# Fitting a minibinder to a cysteine-rich secretory protein

The surface covered by this binder is a patchwork of loops, strands and helices, where an exposed tryptophan and small hydrophobic side chains lie among histidines and acidic residues. It belongs to a cysteine-rich secretory protein family protein from Ferrimonas.

Target sequence: MTTWLMLAMLAGEVPLECGLHPKARELAVAIIQDSQQQRLRLRCDGMLAVVAQRKAREMAQRGSVSHIGGGGANSRVVAAGYPLDKRYGIGIANQIEAVAGGIADVDEIWDAFKDSPGHRAHLLGEHPVYLQQDEIAVGYHHDWETPHVDYWVVYVARREDGNQQPVVLISKE

Starting 66-residue minibinder: DDDGGAAGIERRRQAKLQKFLRRFEKHRKRRLARARRNGEDVEEVAARLARRLEALLDDWPNAFQI

A model of the two together, with the target as the first chain:
């Protein structure tokens, strides 16, 4: 583990498909490579990264950490063009989005997500539905003039069969 | 080390507060330097930063949401 993983991390930059902000990419890596991650393969997706970054900025502009805005999370990624698996709900449904604010440090926000049972189950794939989600991206926005200062969005989702893209590695061995 | 007790919880809380204050001080220094470069009223900018910090601390740690 150590030699192969260390070389892969040192040799390559985290792709922008994981997040448009460097801190967002750090959190994406922490989630993918967590020793308790149940998914054997979890790849980054550029459309989800765009939507995640946009949502993080929107939460900052509104001063509110919530799933609300442009319908529910499922509908938001679909409206942006992500071909969400048709088994997912529509309207106000959220089966794919975790949000947070008020923490700047990547390790601290990841610990906070893991301390929340619903978020933990989603982000580590500790439920049969979540385990099938194989695409991830993160958004992060920072603004000292807003109530929560630091805003995080994580998508973990599954696209329709037949629309699978080539694997873009970062993966857990 | 001090993991689950009330004393450990309070120590971790204070460490997070100190990180937040150090981060704000870096922001304050950068903002004041920019104010000097741009010919802004530095005393007014300093006063706004102080009021902003006070507002943030009034909500801390309750500003955290997940």

In the starting model, the binder's two helices gathered around target W144, while its C-terminal tail lay against target A100, I103 and A112. Each mutant was ranked against its parent, the best design up to that point. All structures and binding changes were computed, and none was checked by measurement.

## F20Y/R52Q/F64D

F20Y/R52Q/F64D was predicted to make the binder bind worse. In the parent, helical residues F20 and R52 engaged the target's W144 loop, and tail residue F64 rested against target I103 and A112. The mutant could not be placed reliably. Putting a charge on that hydrophobic patch may have hurt, though F64D was not tested alone.

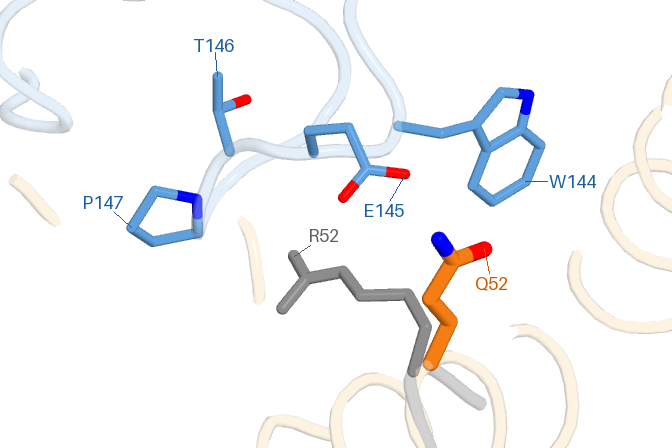
R52Q overlaid on the parent's pose near target W144, E145 and T146, with the old side chain gray, the new one orange and target residues blue. In every panel, a dashed line is a polar contact in that particular model; only those that persist from model to model count as bonds in the text.

## I66L

The I66L mutant was expected to keep the parent's affinity, and was not retained. At the tip of the binder's tail, leucine met target A100, A112 and F113 just as isoleucine had, consistent with their similar size and greasiness.

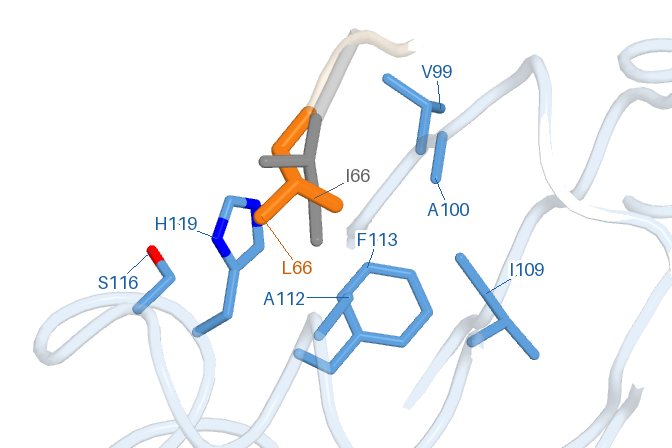
I66L beside target A100, A112 and F113.

## F24W

Given F24W, the model expected essentially unaltered binding, so the parent stayed. Either ring on the binder's first helix leaned against target W144, and the larger one found no additional partner.

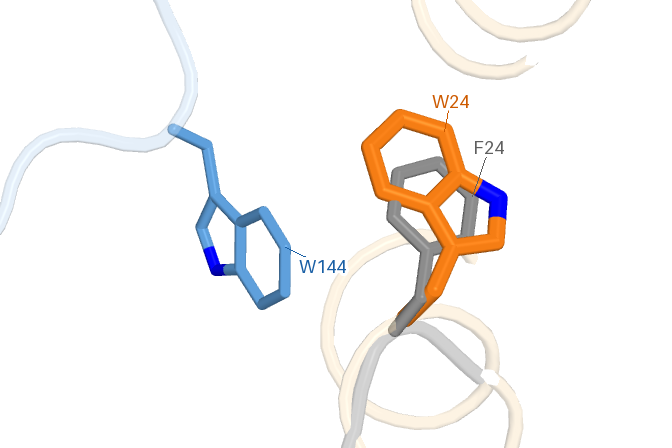
F24W beside target W144.

## K19A/R23V/A63L

With K19A/R23V/A63L, binding was expected to decrease relative to the parent. Binder K19 and R23, on the first helix, had formed salt bridges with target E108 and D150, while the backbone of binder A63 hydrogen-bonded to target H148. No dependable complex emerged, plausibly because alanine and valine cannot pair with those acids.

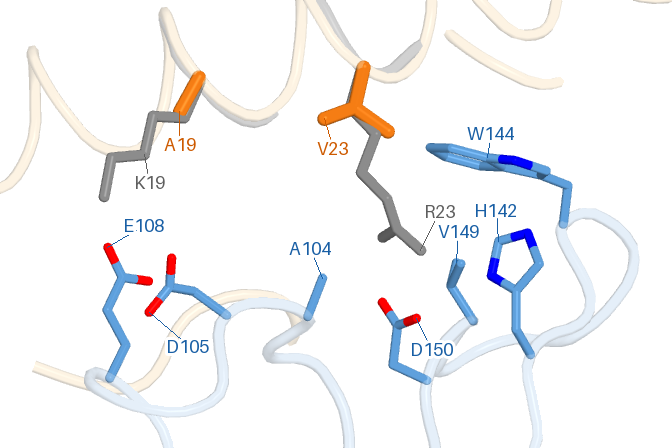
R23V and K19A on the parent's pose, near target E108, W144 and D150.

## R23H/H27V

After R23H/H27V, predicted affinity was lower, and the binder's placement was uncertain. Both original first-helix residues had touched target W144. Histidine is shorter than arginine and mostly neutral, so it probably could not maintain the salt bridge to target D150, although H27V may also have contributed.

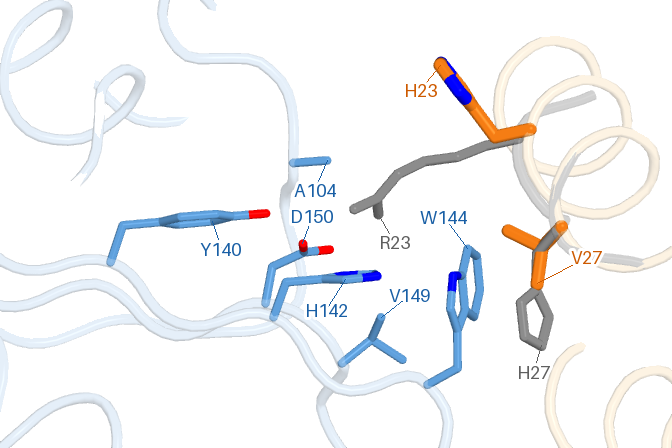
R23H and H27V on the parent's pose, near target H142, W144 and D150.

## R23L/Q65N

R23L/Q65N seemed to leave computed affinity lower, with no trustworthy structure to inspect. Leucine cannot reproduce the polar bonds from binder R23 to target H142 and D150. Shortening tail residue Q65, which had lain against target V65 and H148, was another possible cost.

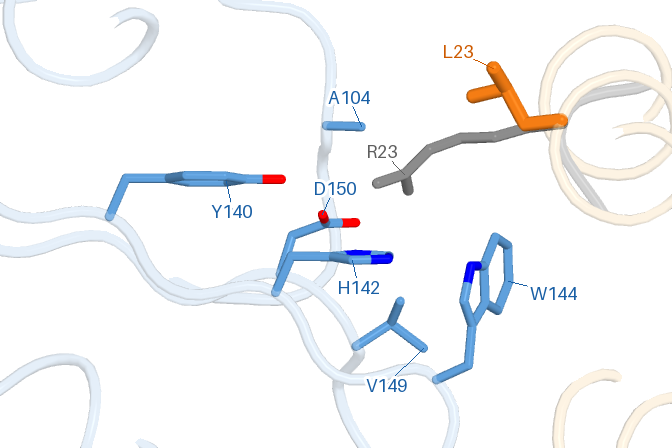
R23L on the parent's pose, near target H142, W144 and D150.

## R23E/F24N/F64D

R23E/F24N/F64D made the design a worse binder in the prediction, and left its position unresolved. Glutamate would face target D150 with a like charge, while polar groups replaced the binder rings that had met target W144, I103 and A112. Any of these changes could have been responsible.

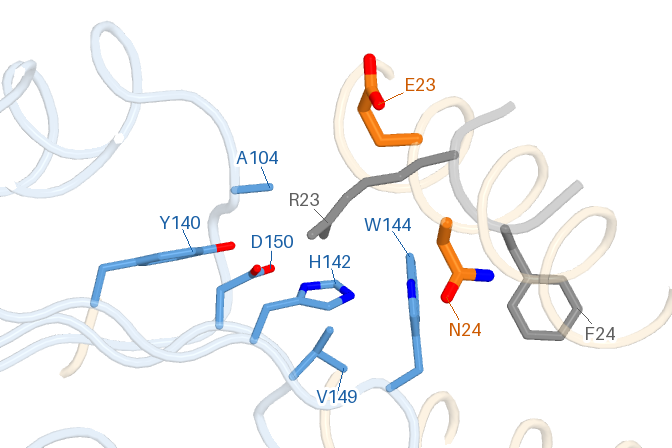
R23E and F24N with target H142, W144 and D150.

## K19R

The K19R mutant was predicted to match the parent's affinity and was set aside. Arginine preserved the salt bridge from the first helix to target E108, suggesting that either positive side chain could serve.

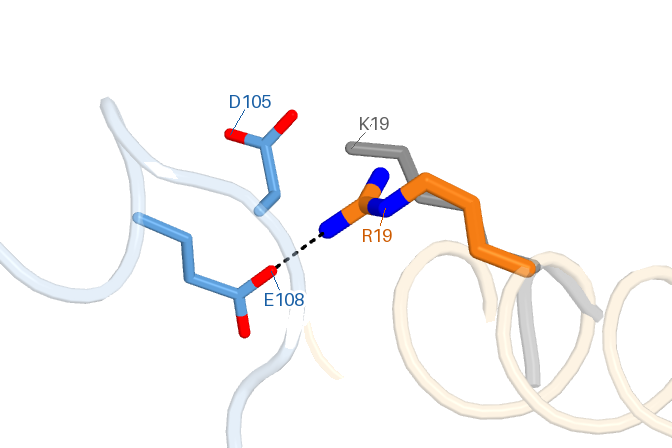
K19R near target D105 and E108.

## H27F

Given H27F, the model expected diminished binding. Binder H27 had rested against target W144, and phenylalanine offered another ring, yet no convincing complex formed. Histidine's smaller size or polarity may have mattered, but the contacts did not settle it.

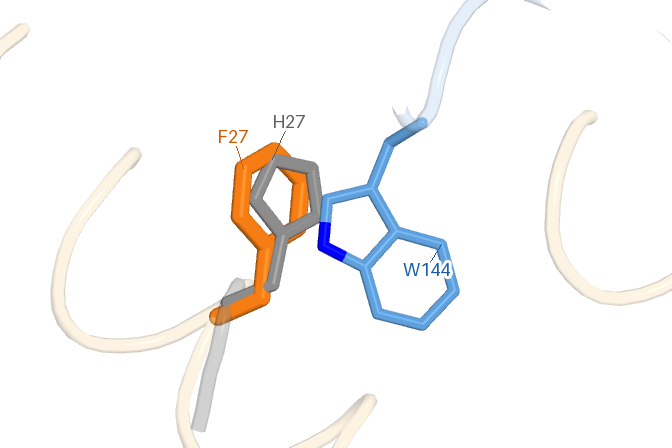
H27F on the parent's pose beside target W144.

## I66D

Once I66D was introduced, binding was expected to increase greatly, and this mutant became the parent. The tip of the tail left target A100, A112 and F113. Aspartate instead hydrogen-bonded to target S116 and H119 and lay against G118, while its backbone bonded to target H67.

The whole binder shifted too. Its I9 reached target P117 and its R12 formed a salt bridge with target D115, while its F20 left target W144. A carboxylate suits a site lined with hydrogen-bond donors, and the gain probably reflected both that fit and the new pose.

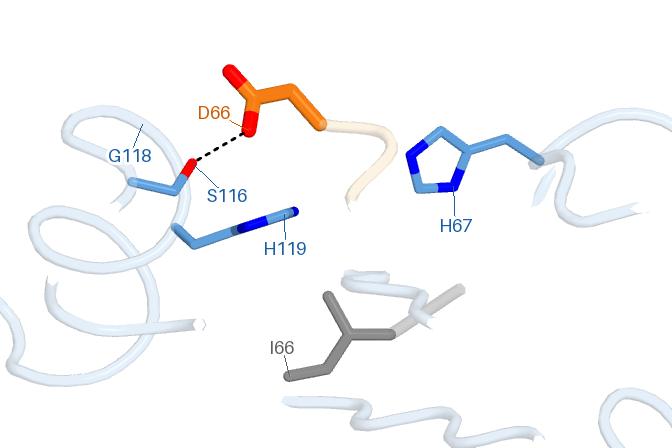
I66D near target H67, S116, G118 and H119, with the old binder laid onto the new pose.

## F20G/L56F/A63Q

After F20G/L56F/A63Q, computed affinity was far lower and the pose unreliable. In the new parent, F20 had covered target G102, H148 and V149. On the second helix, L56 had met target P147 and H148, and A63 had bonded backbone to backbone with target G101. Glycine may have left a cavity and loosened its helix, while the larger replacements may have crowded the interface.

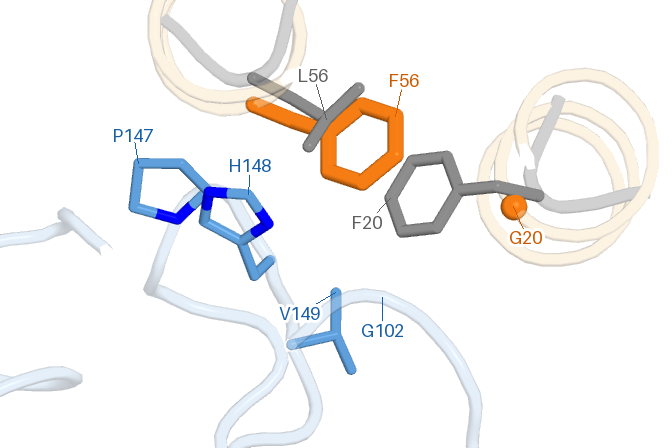
F20G and L56F on the parent's pose, near target G102, P147, H148 and V149.

## F24L

F24L appeared to leave predicted affinity far lower, with no well-defined complex. Binder F24 only grazed target W144 in this parent, so its contacts did not explain such a large loss.

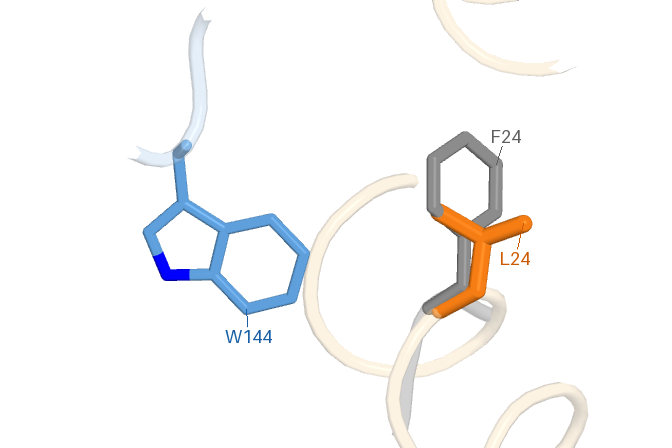
F24L on the parent's pose beside target W144.

## Q65N

Q65N was predicted to weaken binding. Tail residue Q65 had nestled against target H67, its backbone hydrogen-bonded to target H67 and H119. Asparagine merely brushed those histidines, suggesting that a side chain shorter by one carbon unsettled the tail's backbone.

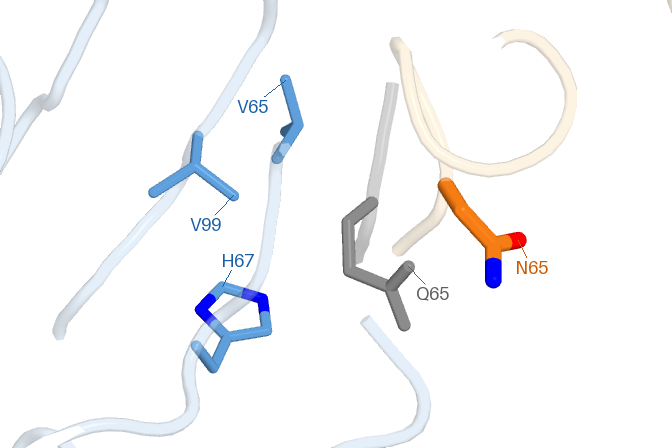
Q65N near target V65, H67 and V99.

## W60L

The W60L mutant was expected to lose a great deal of affinity, and could not be positioned with confidence. Binder W60, on the second helix, had only skimmed target G101, G102 and H148. Its bulk may have supported the binder's own shape, since those light contacts hardly accounted for the result.

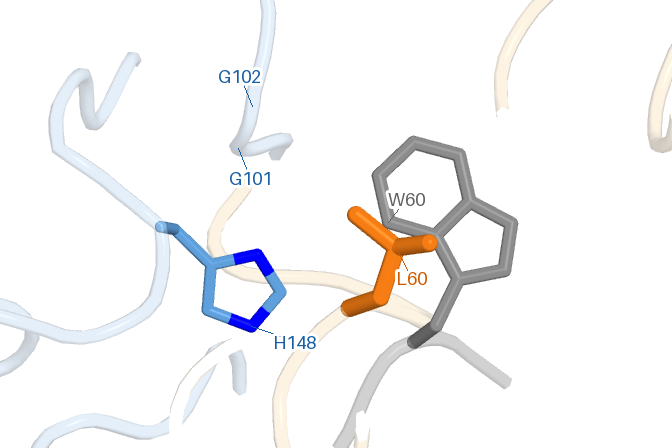
W60L on the parent's pose, near target G101, G102 and H148.

## F24R/Q65G

Given F24R/Q65G, the model expected sharply diminished binding and offered no reliable arrangement. Arginine put a charge on the first helix near target W144, while glycine removed the side chain beside target H67 and probably made the tail floppier. Their effects could not be separated.

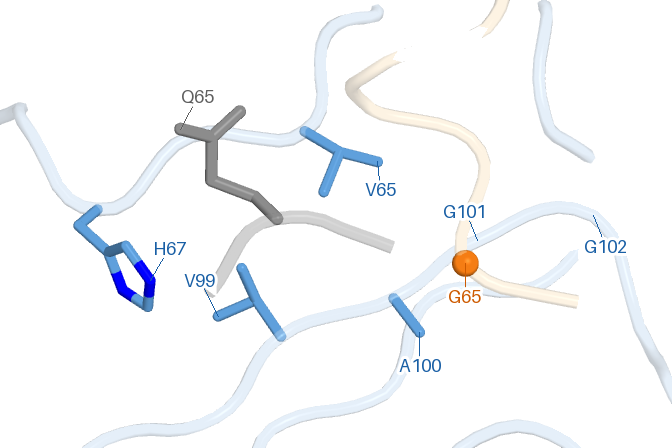
Q65G on the parent's pose, near target V65, H67 and G101.

## K16D/F20L/R52L

With K16D/F20L/R52L, binding was expected to increase, and all three substitutions were carried forward. On the first helix, D16 kept lysine's contact with target I103 but lost A112, and L20 stayed against target G102.

On the second helix, L52 gave up arginine's polar bonds to target W144 and E145 and settled along target E145, T146 and P147. Binder R48 took over the salt bridge to E145, and binder R12 reached target A112. Adding hydrophobic contact while preserving a charge pair may have helped, but no substitution could be credited alone.

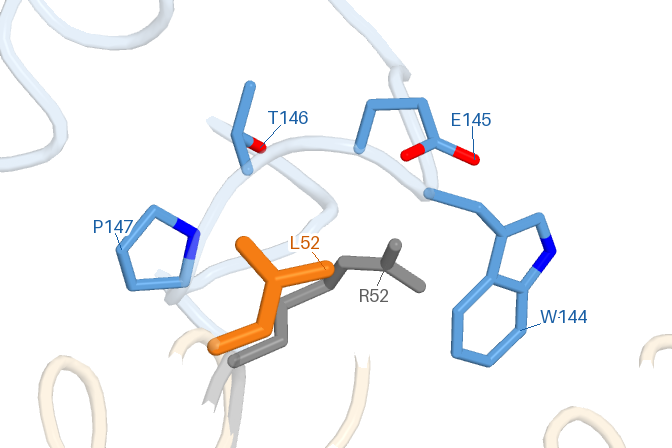
R52L beside target W144, E145, T146 and P147.

## D16A/F24L

After D16A/F24L, predicted affinity was higher, making this mutant the parent. Binder A16 still touched target I103, and binder L24 sat against target W144 more fully than phenylalanine had. Some contacts elsewhere disappeared, including the backbone bond from binder Q65 to target H67.

Alanine favors helices and should suit a hydrophobic neighbor better than aspartate does. F24L alone had fared very poorly in an earlier parent, so either the intervening changes accommodated it or D16A outweighed its cost.

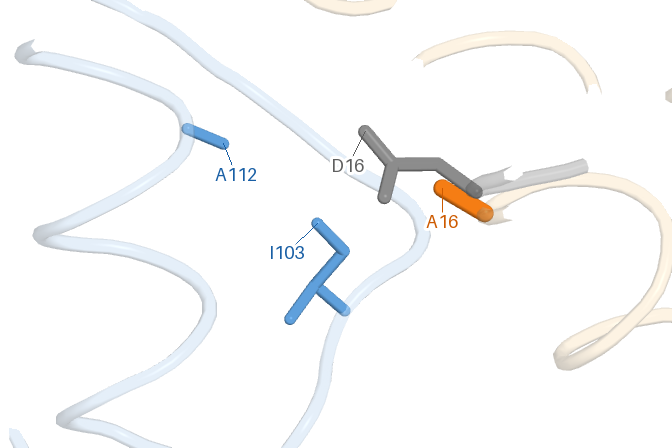
D16A near target I103 and A112.

## R48K/F64W

R48K/F64W seemed to leave modelled affinity lower. Lysine on the second helix kept the salt bridge to target E145. In the tail, tryptophan retained target I103 and A112 but lost A100, hinting that the larger ring fitted less well, though neither substitution was isolated.

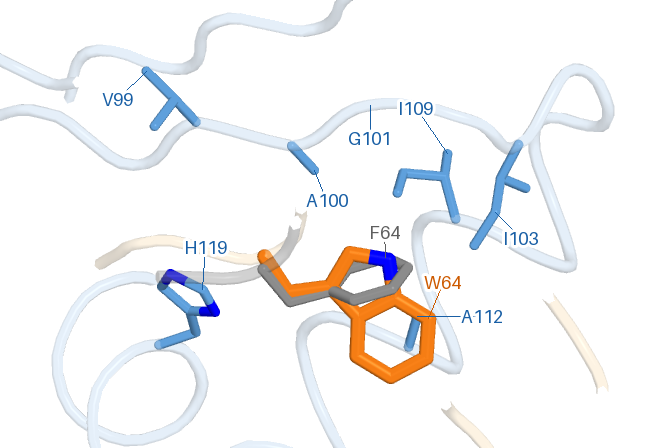
F64W among target A100, I103 and A112.

## A55Y

A55Y was predicted to make binding far worse, leaving no credible pose. Binder A55, on the second helix, had sat directly against target P147, where there was probably too little room for tyrosine.

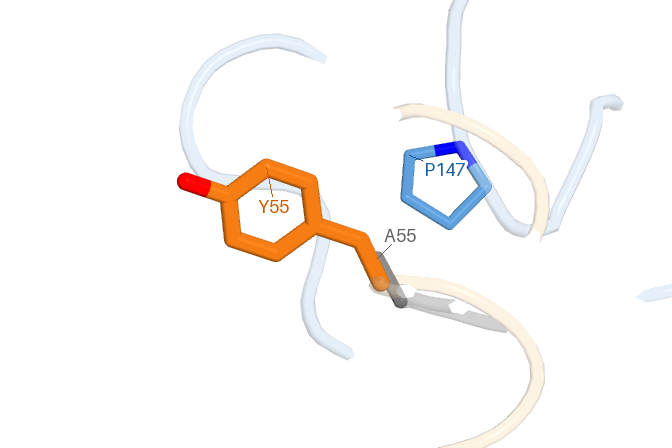
A55Y on the parent's pose beside target P147.

## The resulting design and the target's preferences

The best design overall was the D16A/F24L mutant, which differed from the start by K16A/F20L/F24L/R52L/I66D. It was predicted to bind far better than the start, with a confidently modelled interface.

Final sequence: DDDGGAAGIERRRQAALQKLLRRLEKHRKRRLARARRNGEDVEEVAARLARLLEALLDDWPNAFQD

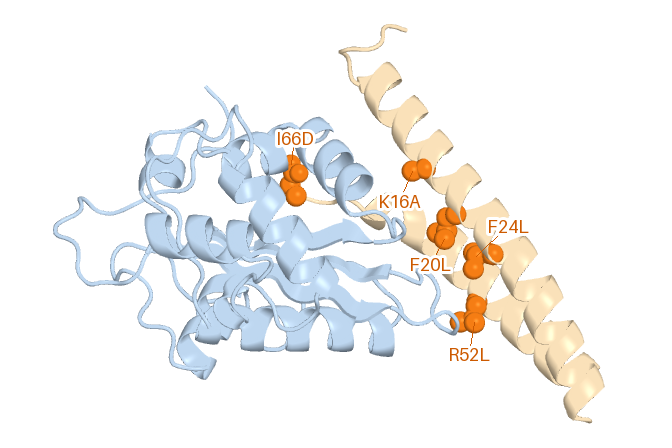
The whole final complex, with the target pale blue, the binder pale orange and side chains that differ from the start as orange spheres.

In the binder's tail, the predictions favored aspartate at position 66, beside target H67, S116 and G118. This was the only substitution to bring a large predicted gain on its own. Glutamine was preferred to asparagine at binder position 65, and phenylalanine at 64 covered target A100, I103 and A112. Mutants carrying aspartate or tryptophan there fared worse, always alongside other changes.

Along the helices, the favored design placed compact hydrophobic side chains against the target's loops: A16 at target I103, L20 at G102 and V149, and L52, A55 and L56 around P147. Binder R23, L24 and H27 surrounded target W144, although the merit of leucine at 24 depended on its company. Binder R12, K19, R23 and R48 supplied positive partners for target D115, E108, D150 and E145, respectively. Hydrogen bonds joined binder D59 to target S64 and H148, and the backbone of binder A63 to target G101.

The predictions argued against putting a bulky residue at binder position 55, shrinking W60 to leucine or exchanging H27 for phenylalanine. Every mutant that replaced binder R23 also fared worse, though none changed it alone. Overall, they favored a polar tip on the tail, snug hydrophobic contacts along the helices and positive charges facing the target's acids.